# A helical minibinder on glutathione transferase

## The starting design and how it sits

The target is a glutathione transferase from the goat grass *Aegilops tauschii*, possibly only one domain of it. Enzymes of this family attach glutathione to reactive compounds.

Target sequence: MVISASGRRAITKYVCRKYKPEFLRVGNQELEGSAMVDMWMEVQAHHYSPIMDAILMEVRIRPIFGQRVDESAVEGNIEKLKKVLEVYQSRLSSSRYLAGDFISLADLNHVSTMLCLGVTTYRSVLDAYPRVRAWWDGLRARPAVRKVSGLMNPSAKNF

Starting binder sequence: DEKEEFRELLRELRRFADRFAEKLGELSPEEFFAFEQELDLLIDAFAILMDDDDDEDLFEAFSDVVSDYREQRRAYRRSIRRRKRR

Modelled complex:
Amino acid sequence: MVISASGRRAITKYVCRKYKPEFLRVGNQELEGSAMVDMWMEVQAHHYSPIMDAILMEVRIRPIFGQRVDESAVEGNIEKLKKVLEVYQSRLSSSRYLAGDFISLADLNHVSTMLCLGVTTYRSVLDAYPRVRAWWDGLRARPAVRKVSGLMNPSAKNF
Amino acid sequence: DEKEEFRELLRELRRFADRFAEKLGELSPEEFFAFEQELDLLIDAFAILMDDDDDEDLFEAFSDVVSDYREQRRAYRRSIRRRKRR
């Protein structure tokens, strides 16, 4: 059985609820923070993730099967990604992380796909978005992410 | 302990990787991508749980799953090439 995209977010949210509730900001004193985490997780799920999946399907998967990359679809989704990154850039100009001045699951749900982007020629898309670049640099500097980056993608050192 | 749910997730991903190996040559590109996305889930869960960088036992378990998956993926790629040369 293959875990769906909605099933994936349920699992990471479950892991956070049980072991890292601070990444969800749950609790009465955290209502505003928790709402912001939920909102930015919805942005990731509905805007960022489908666009990234479409790009990665074309540039990572189709070549393995000897299928032609649909260059027009890739370029169209790169333009959509730029619009998402404009929203992120604006938010990160006034907030240290997506949901606020605290790290949360809303940020950490980007790690795997950003690492995948980093092994493609489209990694340069961040060059136009310095706040997004700085945000990703901060996530990538976390010890667990550095370990995974070195294991999964040794050539992503400069990303 | 608090890491047991992560170990259960690793076991589920190993089971999916084993099914991947058993189905050599039967996967569509979409199904293959779905297995890649299961590895993405493991990466995200690792980043969530291992904010602390001194748990070498969990990192070894993670590395083992990644290595097993990569070996299975290489075998599958070779099976695709052999079929295309027929």
């Amino acid at each position: 059985m293959v875990i769906s995209a909605s099933g994936r977010r349920a699992i990471t949210k479950y892991v956070c609820r049980k072991y890292k509730p601070e990444f969800l900001r749950v609790g009465n004193q955290e209502l505003e923070g928790s709402a912001m985490v939920d909102m930015w997780m919805e942005v990731q799920a509905h805007h960022y993730s489908p666009i990234m999946d479409a790009i990665l399907m074309e540039v990572r998967i189709r070549p393995i099967f000897g299928q032609r990359v649909d260059e027009s679809a890739v370029e169209g989704n790169i333009e959509k990604l730029k619009k998402v990154l404009e929203v992120y850039q604006s938010r990160l100009s006034s907030s240290r992380y997506l949901a606020g001045d605290f790290i949360s699951l809303a940020d950490l749900n980007h790690v795997s796909t950003m690492l995948c982007l980093g092994v493609t020629t489209y990694r340069s898309v961040l060059d136009a978005y310095p706040r997004v670049r700085a945000w990703w640099d901060g996530l990538r500097a976390r010890p667990a992410v550095r370990k995974v980056s070195g294991l999964m993608n040794p050539s992503a050192k400069n990303f | 302990d608090e890491k047991e749910e992560f170990r259960e997730l690793l076991r589920e991903l190993r089971r999916f990787a084993d099914r991947f190996a058993e189905k050599l040559g039967e996967l569509s590109p979409e199904e293959f991508f779905a297995f890649e996305q299961e590895l993405d889930l493991l990466i995200d869960a690792f980043a969530i749980l291992m904010d602390d960088d001194d748990d070498e036992d969990l990192f070894e378990a993670f590395s083992d799953v990644v290595s097993d998956y990569r070996e299975q993926r290489r075998a599958y790629r070779r099976s695709i090439r052999r079929r295309k040369r027929r």

Every structure and every shift in binding described here is computed, not measured, so whether any of these designs really binds is unknown.

The binder is a three-helix protein, and helix 2 does most of the modelled work. Its F32 and F33 lie on the target's I61 and neighbors, I48 sits among target C16, F23 and L105, and D44 hydrogen-bonds to target S112. Helix 1 reaches target K18 and Y19 through E5. Helix 3 adds F59 and F62 near target L151. Each step below edits the running best, the design that has ranked highest so far.

## Around Y19, K18 and the L151 end

Step 1 makes two edits: L to F at position 49 and E to H at position 56. In helix 2, L49 touches target V15 and Y19; in helix 3, E56 forms a salt bridge with target K147. The pair was evaluated for its effect on binding to the target, and the predicted call is neutral. The running best stays. F49 keeps Y19 but loses V15, and H56 finds no steady partner. Neither loss seems costly here, though the contacts don't say why.

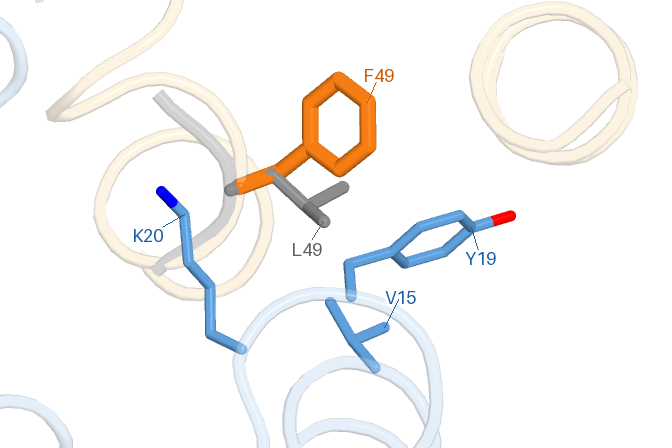
L49F, with the old side chain in gray, the new one in orange and target residues V15, Y19 and K20 in blue. Throughout, dashed lines are the polar contacts of just the one model drawn; a bond that most other predictions lack is treated as absent in the text.

Step 2 tries E to K at position 5 and R to D at position 70. E5, in helix 1, pairs with target K18 and rests on Y19; R70, in helix 3, hydrogen-bonds to the backbone of target L151 and M152. What is modeled in this case is a charge reversal at both sites, and it appears to leave predicted binding unaffected. The running best stays. K5 now faces K18 with like charge but still touches Y19, while D70 makes no steady contact. On paper both look like losses, so the contacts don't explain the tie.

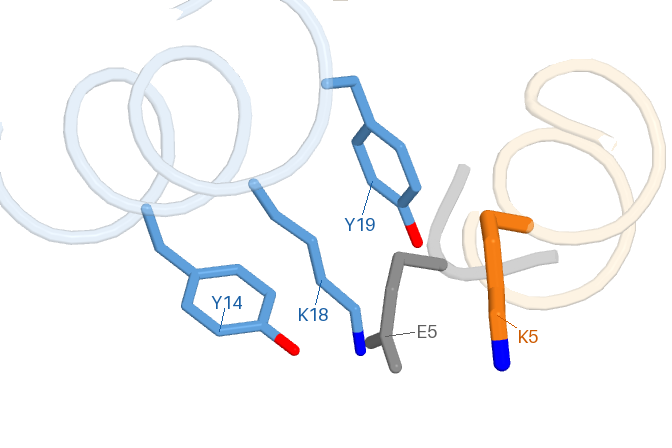
E5K, shown with target residues Y14, K18 and Y19.

## The I61 to F65 face and its surroundings

Step 3 combines F to Y at position 32 with R to E at position 77. F32, in helix 2, covers target I61, I64 and F65; R77, in helix 3, lies against I64. The way I see it, this pair is a predicted gain for binding, and both edits carry forward into a new running best. Y32 and E77 touch the same target residues as before. One possible reason is charge: target arginines R60 and R62 are close to this face, and an acid should suit them better than another arginine. The two edits are not separated.

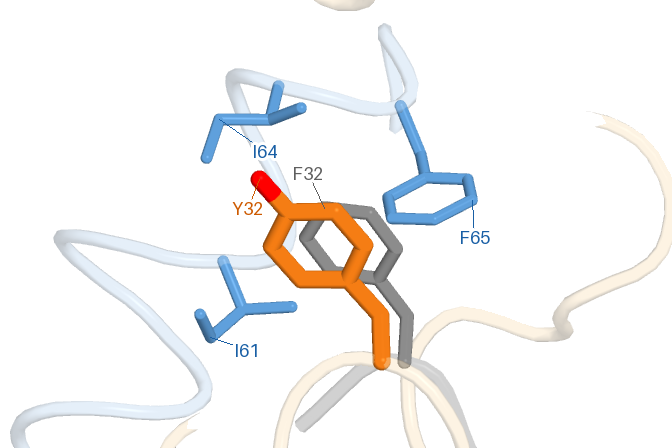
F32Y, shown with target residues I61, I64 and F65.

Step 4 pairs A to H at position 45 with R to K at position 70. A45, in helix 2, only grazes target T12 and V15, and R70 holds the backbone of L151 and M152. The edits were evaluated for their effect on binding to the target, and the predicted call is neutral. The running best stays. H45 settles against V15, and K70 keeps both backbone hydrogen bonds, as another long, positive side chain plausibly can.

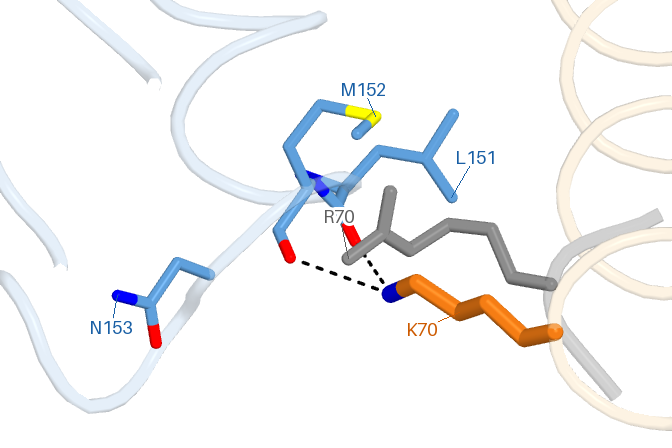
R70K, shown with target residues L151, M152 and N153.

Step 5 brings P to L at position 29 and D to S at position 52. P29, at the helix 2 end near target F65, touches only that residue; D52, in the loop after helix 2, forms a salt bridge with target K20. What is modeled in this case is the two edits together, and they appear to impair predicted binding. The running best stays. L29 spreads over M57, I61, R62 and F65, whereas S52 keeps only a hydrogen bond to K20. Losing a charge opposite a lysine may be the cost, but the pair alone can't settle it.

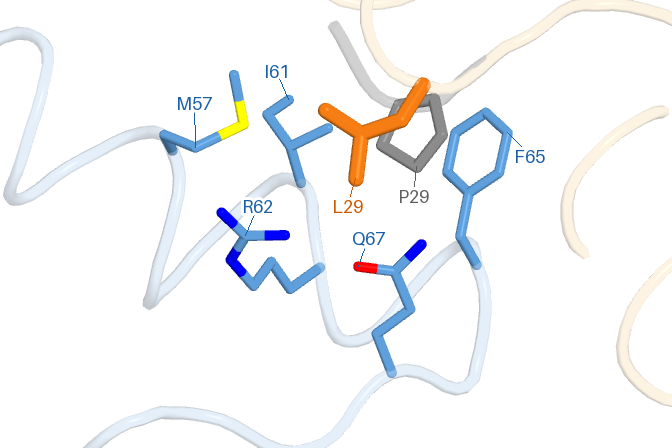
P29L, shown with target residues M57, I61, R62, F65 and Q67.

Step 6 has P to L at position 29 again, now with L to N at position 41. L41, in helix 2, sits on target R8 and I11. The way I see it, this combination is a predicted gain for binding, and both edits join the running best. L29 makes the same broad greasy contact as in step 5, so the change of partner matters: either N41 helps or S52 hurt. N41 hydrogen-bonds to the backbone of R8, a fair trade for a polar side chain at a polar spot. Binder E8 also now reaches target Y14 and K18.

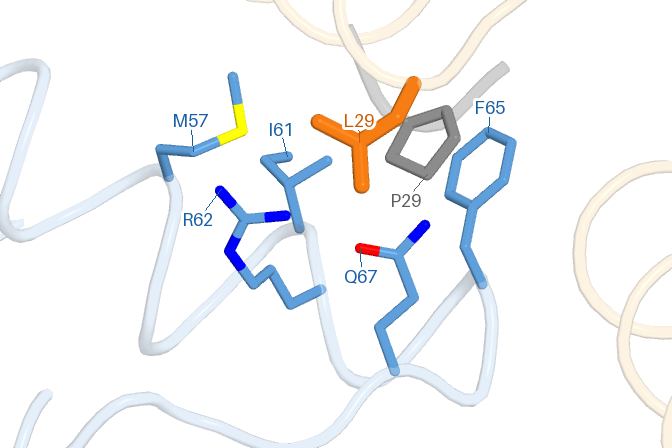
P29L beside its new partner edit, shown with target residues M57, I61, R62, F65 and Q67.

## S112, K147 and the helix 1 contacts

Step 7 edits D to V at position 44 and F to W at position 59. D44, in helix 2, hydrogen-bonds to S112's side chain and backbone; F59, in helix 3, lies on target K147 and L151. The pair was evaluated for its effect on binding to the target, and the predicted call is unfavorable. The running best stays. V44 touches V111 and S112 but cannot hydrogen-bond through its side chain, a likely part of the loss. W59 trades L151 for A144, and the whole pose shifts, so blame can't be divided.

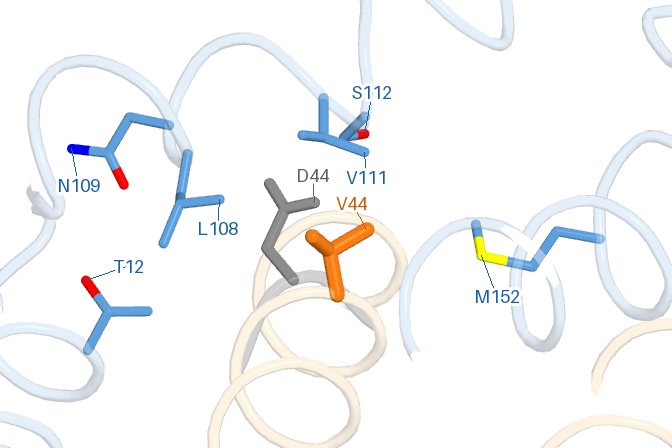
D44V, shown with target residues T12, L108, N109, V111, S112 and M152.

Step 8 takes E to D at position 56 and K to R at position 84. E56 pairs with target K147, and K84, near the end of helix 3, rests on target G66. What is modeled in this case is two charge-preserving edits, and they appear to impair predicted binding badly. The running best stays. R84 gains a hydrogen bond to the backbone of G66, but the shorter D56 hardly meets K147, and E8 lets go of Y14 and K18. These losses point the right way without accounting for so large a drop.

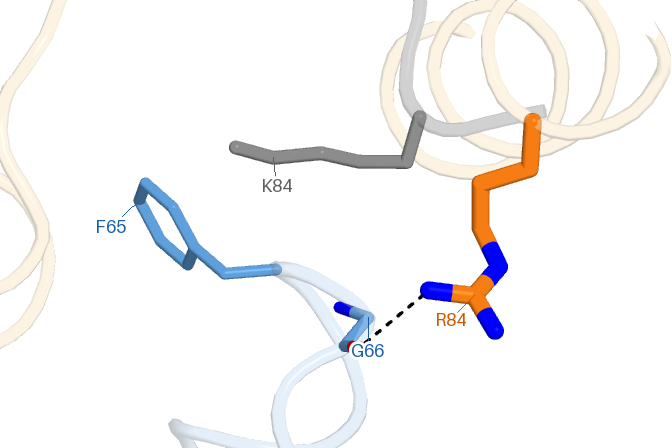
K84R, shown with target residues F65 and G66.

Step 9 makes L to E at position 42 and F to Y at position 59. L42, in helix 2, has slight contact with target I11; F59 covers K147 and L151. The way I see it, the pair is a predicted loss for binding, and the running best stays. Y59 keeps both contacts, while E42 has none and E8 again loses Y14 and K18. A charge replacing a greasy leucine is a plausible cause, though unproven.

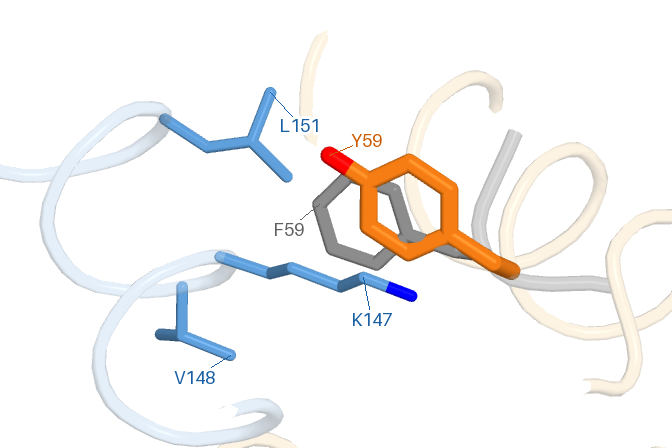
F59Y, shown with target residues K147, V148 and L151.

Step 10 sets A to M at position 34 and E to Q at position 56. A34, in helix 2, has no steady target contact; E56 holds its salt bridge with K147. The edits were evaluated for their effect on binding to the target, and the predicted call is unfavorable. The running best stays. M34 gains nothing, and uncharged Q56 can't form the salt bridge. E8's contacts vanish here too, although E5 picks up Y14.

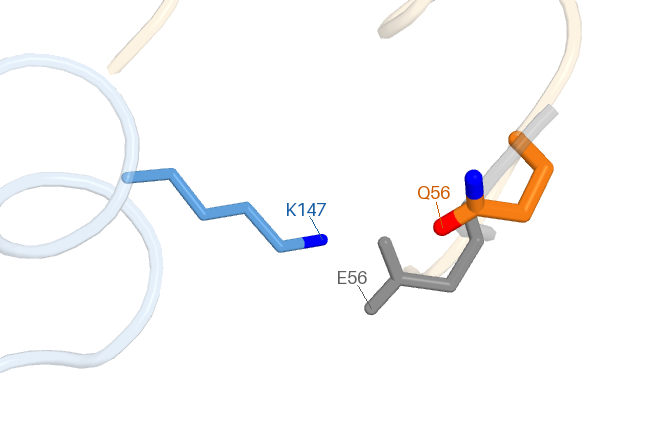
E56Q, shown with target residue K147.

## The D53 pocket, G66 and the R8 strip

Step 11 changes F to Y at position 33 and D to Y at position 40. F33, in helix 2, nestles among target D53, L56, M57 and I61; D40, also in helix 2, touches S112. What is modeled in this case is two tyrosines, and they appear to impair predicted binding. The running best stays. Y33 adds a hydrogen bond to D53, and Y40 reaches C116 and M152 as well as S112. The contacts grow while the ranking falls, so they don't explain the result.

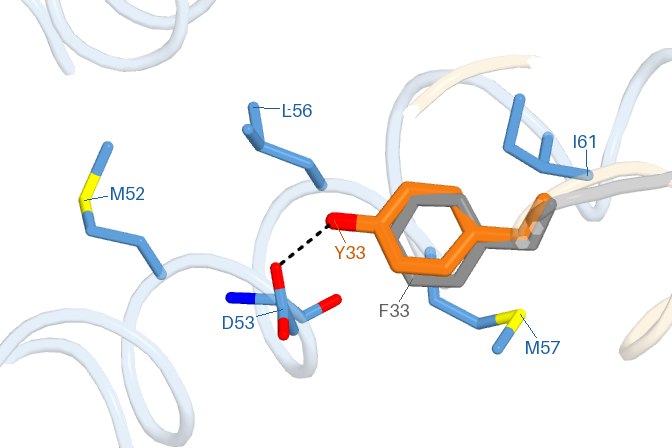
F33Y, shown with target residues M52, D53, L56, M57 and I61.

Step 12 has E to V at position 30 and K to E at position 84. E30, in helix 2, grazes target M57, and K84 rests on G66. The way I see it, the pair is a predicted non-event for binding, and the running best stays. V30 has no steady contact, while E84 touches F65 and G66. Both sites look peripheral, which may be why little changes.

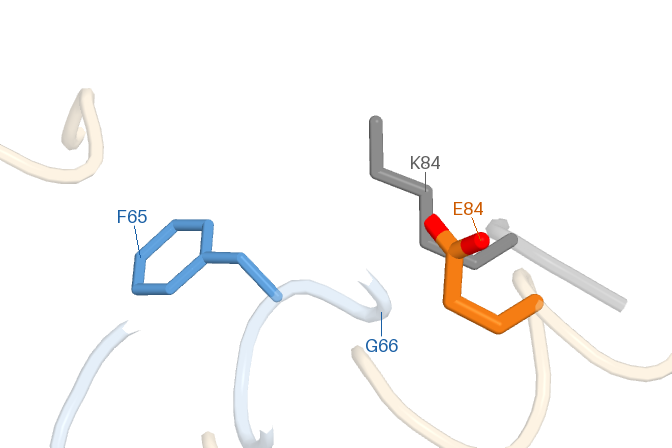
K84E, shown with target residues F65 and G66.

Step 13 moves N to E at position 41 and D to Q at position 51. N41 hydrogen-bonds to R8's backbone; D51, near the end of helix 2, touches target F23 and pairs with R142. The pair was evaluated for its effect on binding to the target, and the predicted call is favorable. Both edits enter the running best. E41 lies on R8 and I11 and hydrogen-bonds to I11's backbone; its negative charge near R8 is a likely benefit. Q51 gives up the salt bridge but keeps a hydrogen bond to R142 and adds L108. Their shares remain unknown.

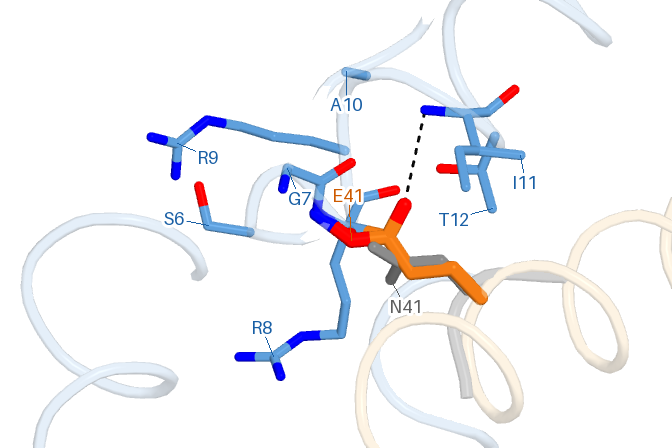
N41E, shown with target residues S6, G7, R8, R9, A10, I11 and T12.

Step 14 swaps E to R at position 38 and I to V at position 80. E38, in helix 2, brushes target I11; I80, in helix 3, sits on I64 and F65. What is modeled in this case is the two edits together, and they appear to impair predicted binding. The running best stays. R38 finds I3 and the backbone of G7, but the smaller V80 loses most of its greasy contact, a plausible cause.

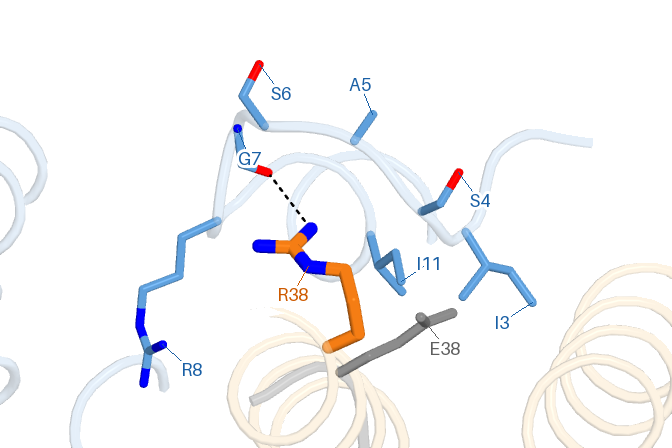
E38R, shown with target residues I3, S4, A5, S6, G7, R8 and I11.

Step 15 puts F to Q at position 33 and K to H at position 84. F33 again fills the space by D53, L56, M57 and I61; K84 now only skims F65. The way I see it, the pair is a predicted non-event for binding, and the running best stays. Q33 keeps M57 and I61 and hydrogen-bonds to D53's backbone, while H84 gains contact with F65 and G66. The new polar bonds may offset the lost ring.

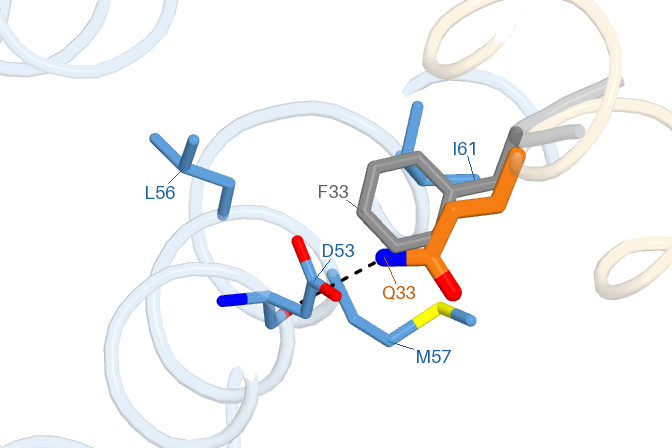
F33Q, shown with target residues D53, L56, M57 and I61.

## S112 again, and the V148 side

Step 16 edits D to H at position 44 and L to W at position 49. D44 holds S112, and L49 touches V15 and Y19. The pair was evaluated for its effect on binding to the target, and the predicted call is strongly unfavorable. The running best stays. H44 leaves S112 for T12, L108 and N109, and W49 loses V15. As with V44, the bonds to S112 are gone, which may be part of the cost.

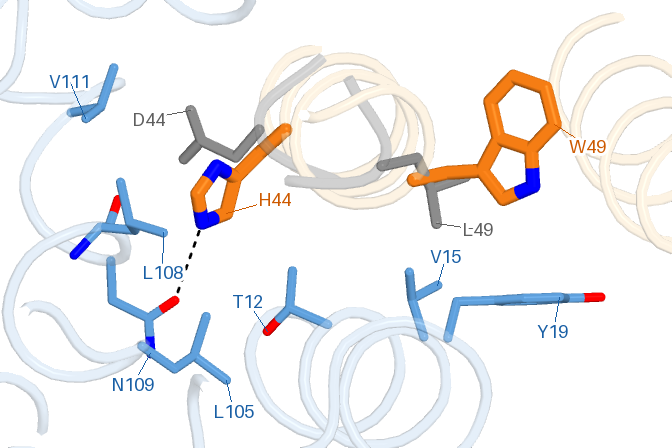
D44H and L49W, shown with target residues T12, V15, Y19, L105, L108, N109 and V111.

Step 17 makes A to L at position 47 and E to W at position 56. A47, in helix 2, touches target V148; E56 now only skims K147. What is modeled in this case is two larger side chains, and they appear to impair predicted binding badly. The running best stays. L47 adds A144, and W56 rests on K147, yet the ranking collapses. Added bulk may not fit well here, though the contacts don't show it.

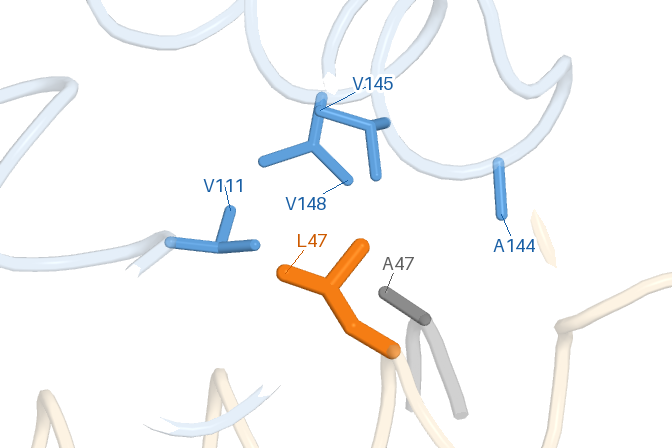
A47L, shown with target residues V111, A144, V145 and V148.

## The overall best

The best design is the one from step 13, carrying L29, Y32, E41, Q51 and E77. It is predicted to bind far better than the start.

Final binder sequence: DEKEEFRELLRELRRFADRFAEKLGELSLEEYFAFEQELDELIDAFAILMQDDDDEDLFEAFSDVVSDYREQRRAYERSIRRRKRR

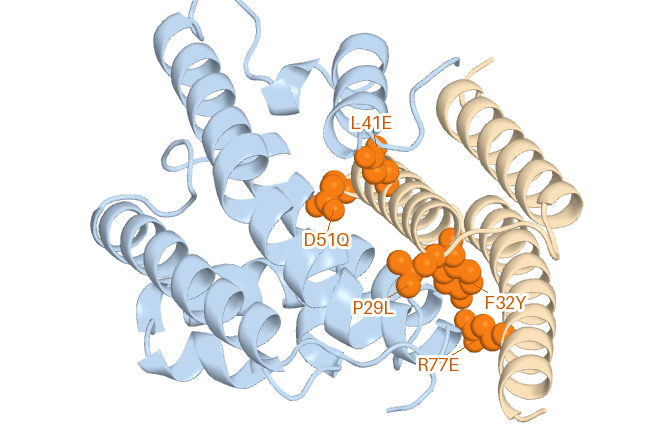
The whole final complex, with the target in pale blue, the binder in pale orange and the side chains that differ from the start as orange spheres.

## What this target wants from a binder

The predictions favor a helix 2 that is greasy at its ends and polar at chosen points between. Against target M57, I61, I64 and F65, they favor broad hydrophobic or aromatic side chains: L29, Y32 and probably I80. L29 succeeds only alongside N41, so its own share is open. F33 fits there too, but glutamine ties with it.

Near target R8 and I11, a polar or acidic residue at position 41 appears in both gains that touch it, always with a partner edit. At S112, an acid at position 44 looks worth keeping, since both replacements rank lower in their pairs. Q51 suits F23, L108 and R142, and I48, never edited, fills the greasy pocket beside them.

On helix 3, F59 is best left alone on present evidence. E56 is less clear: histidine ties, while aspartate, glutamine and tryptophan all appear in losing pairs. R70 tolerates change. On helix 1, E8's reach to Y14 and K18 disappears in several losing steps, a pattern worth respecting but not proof of cause.

The predictions advise against removing the acid at 44, and urge caution with bulk at 47 or 49 and with charge at 42. They also warn that more contacts don't guarantee a better design.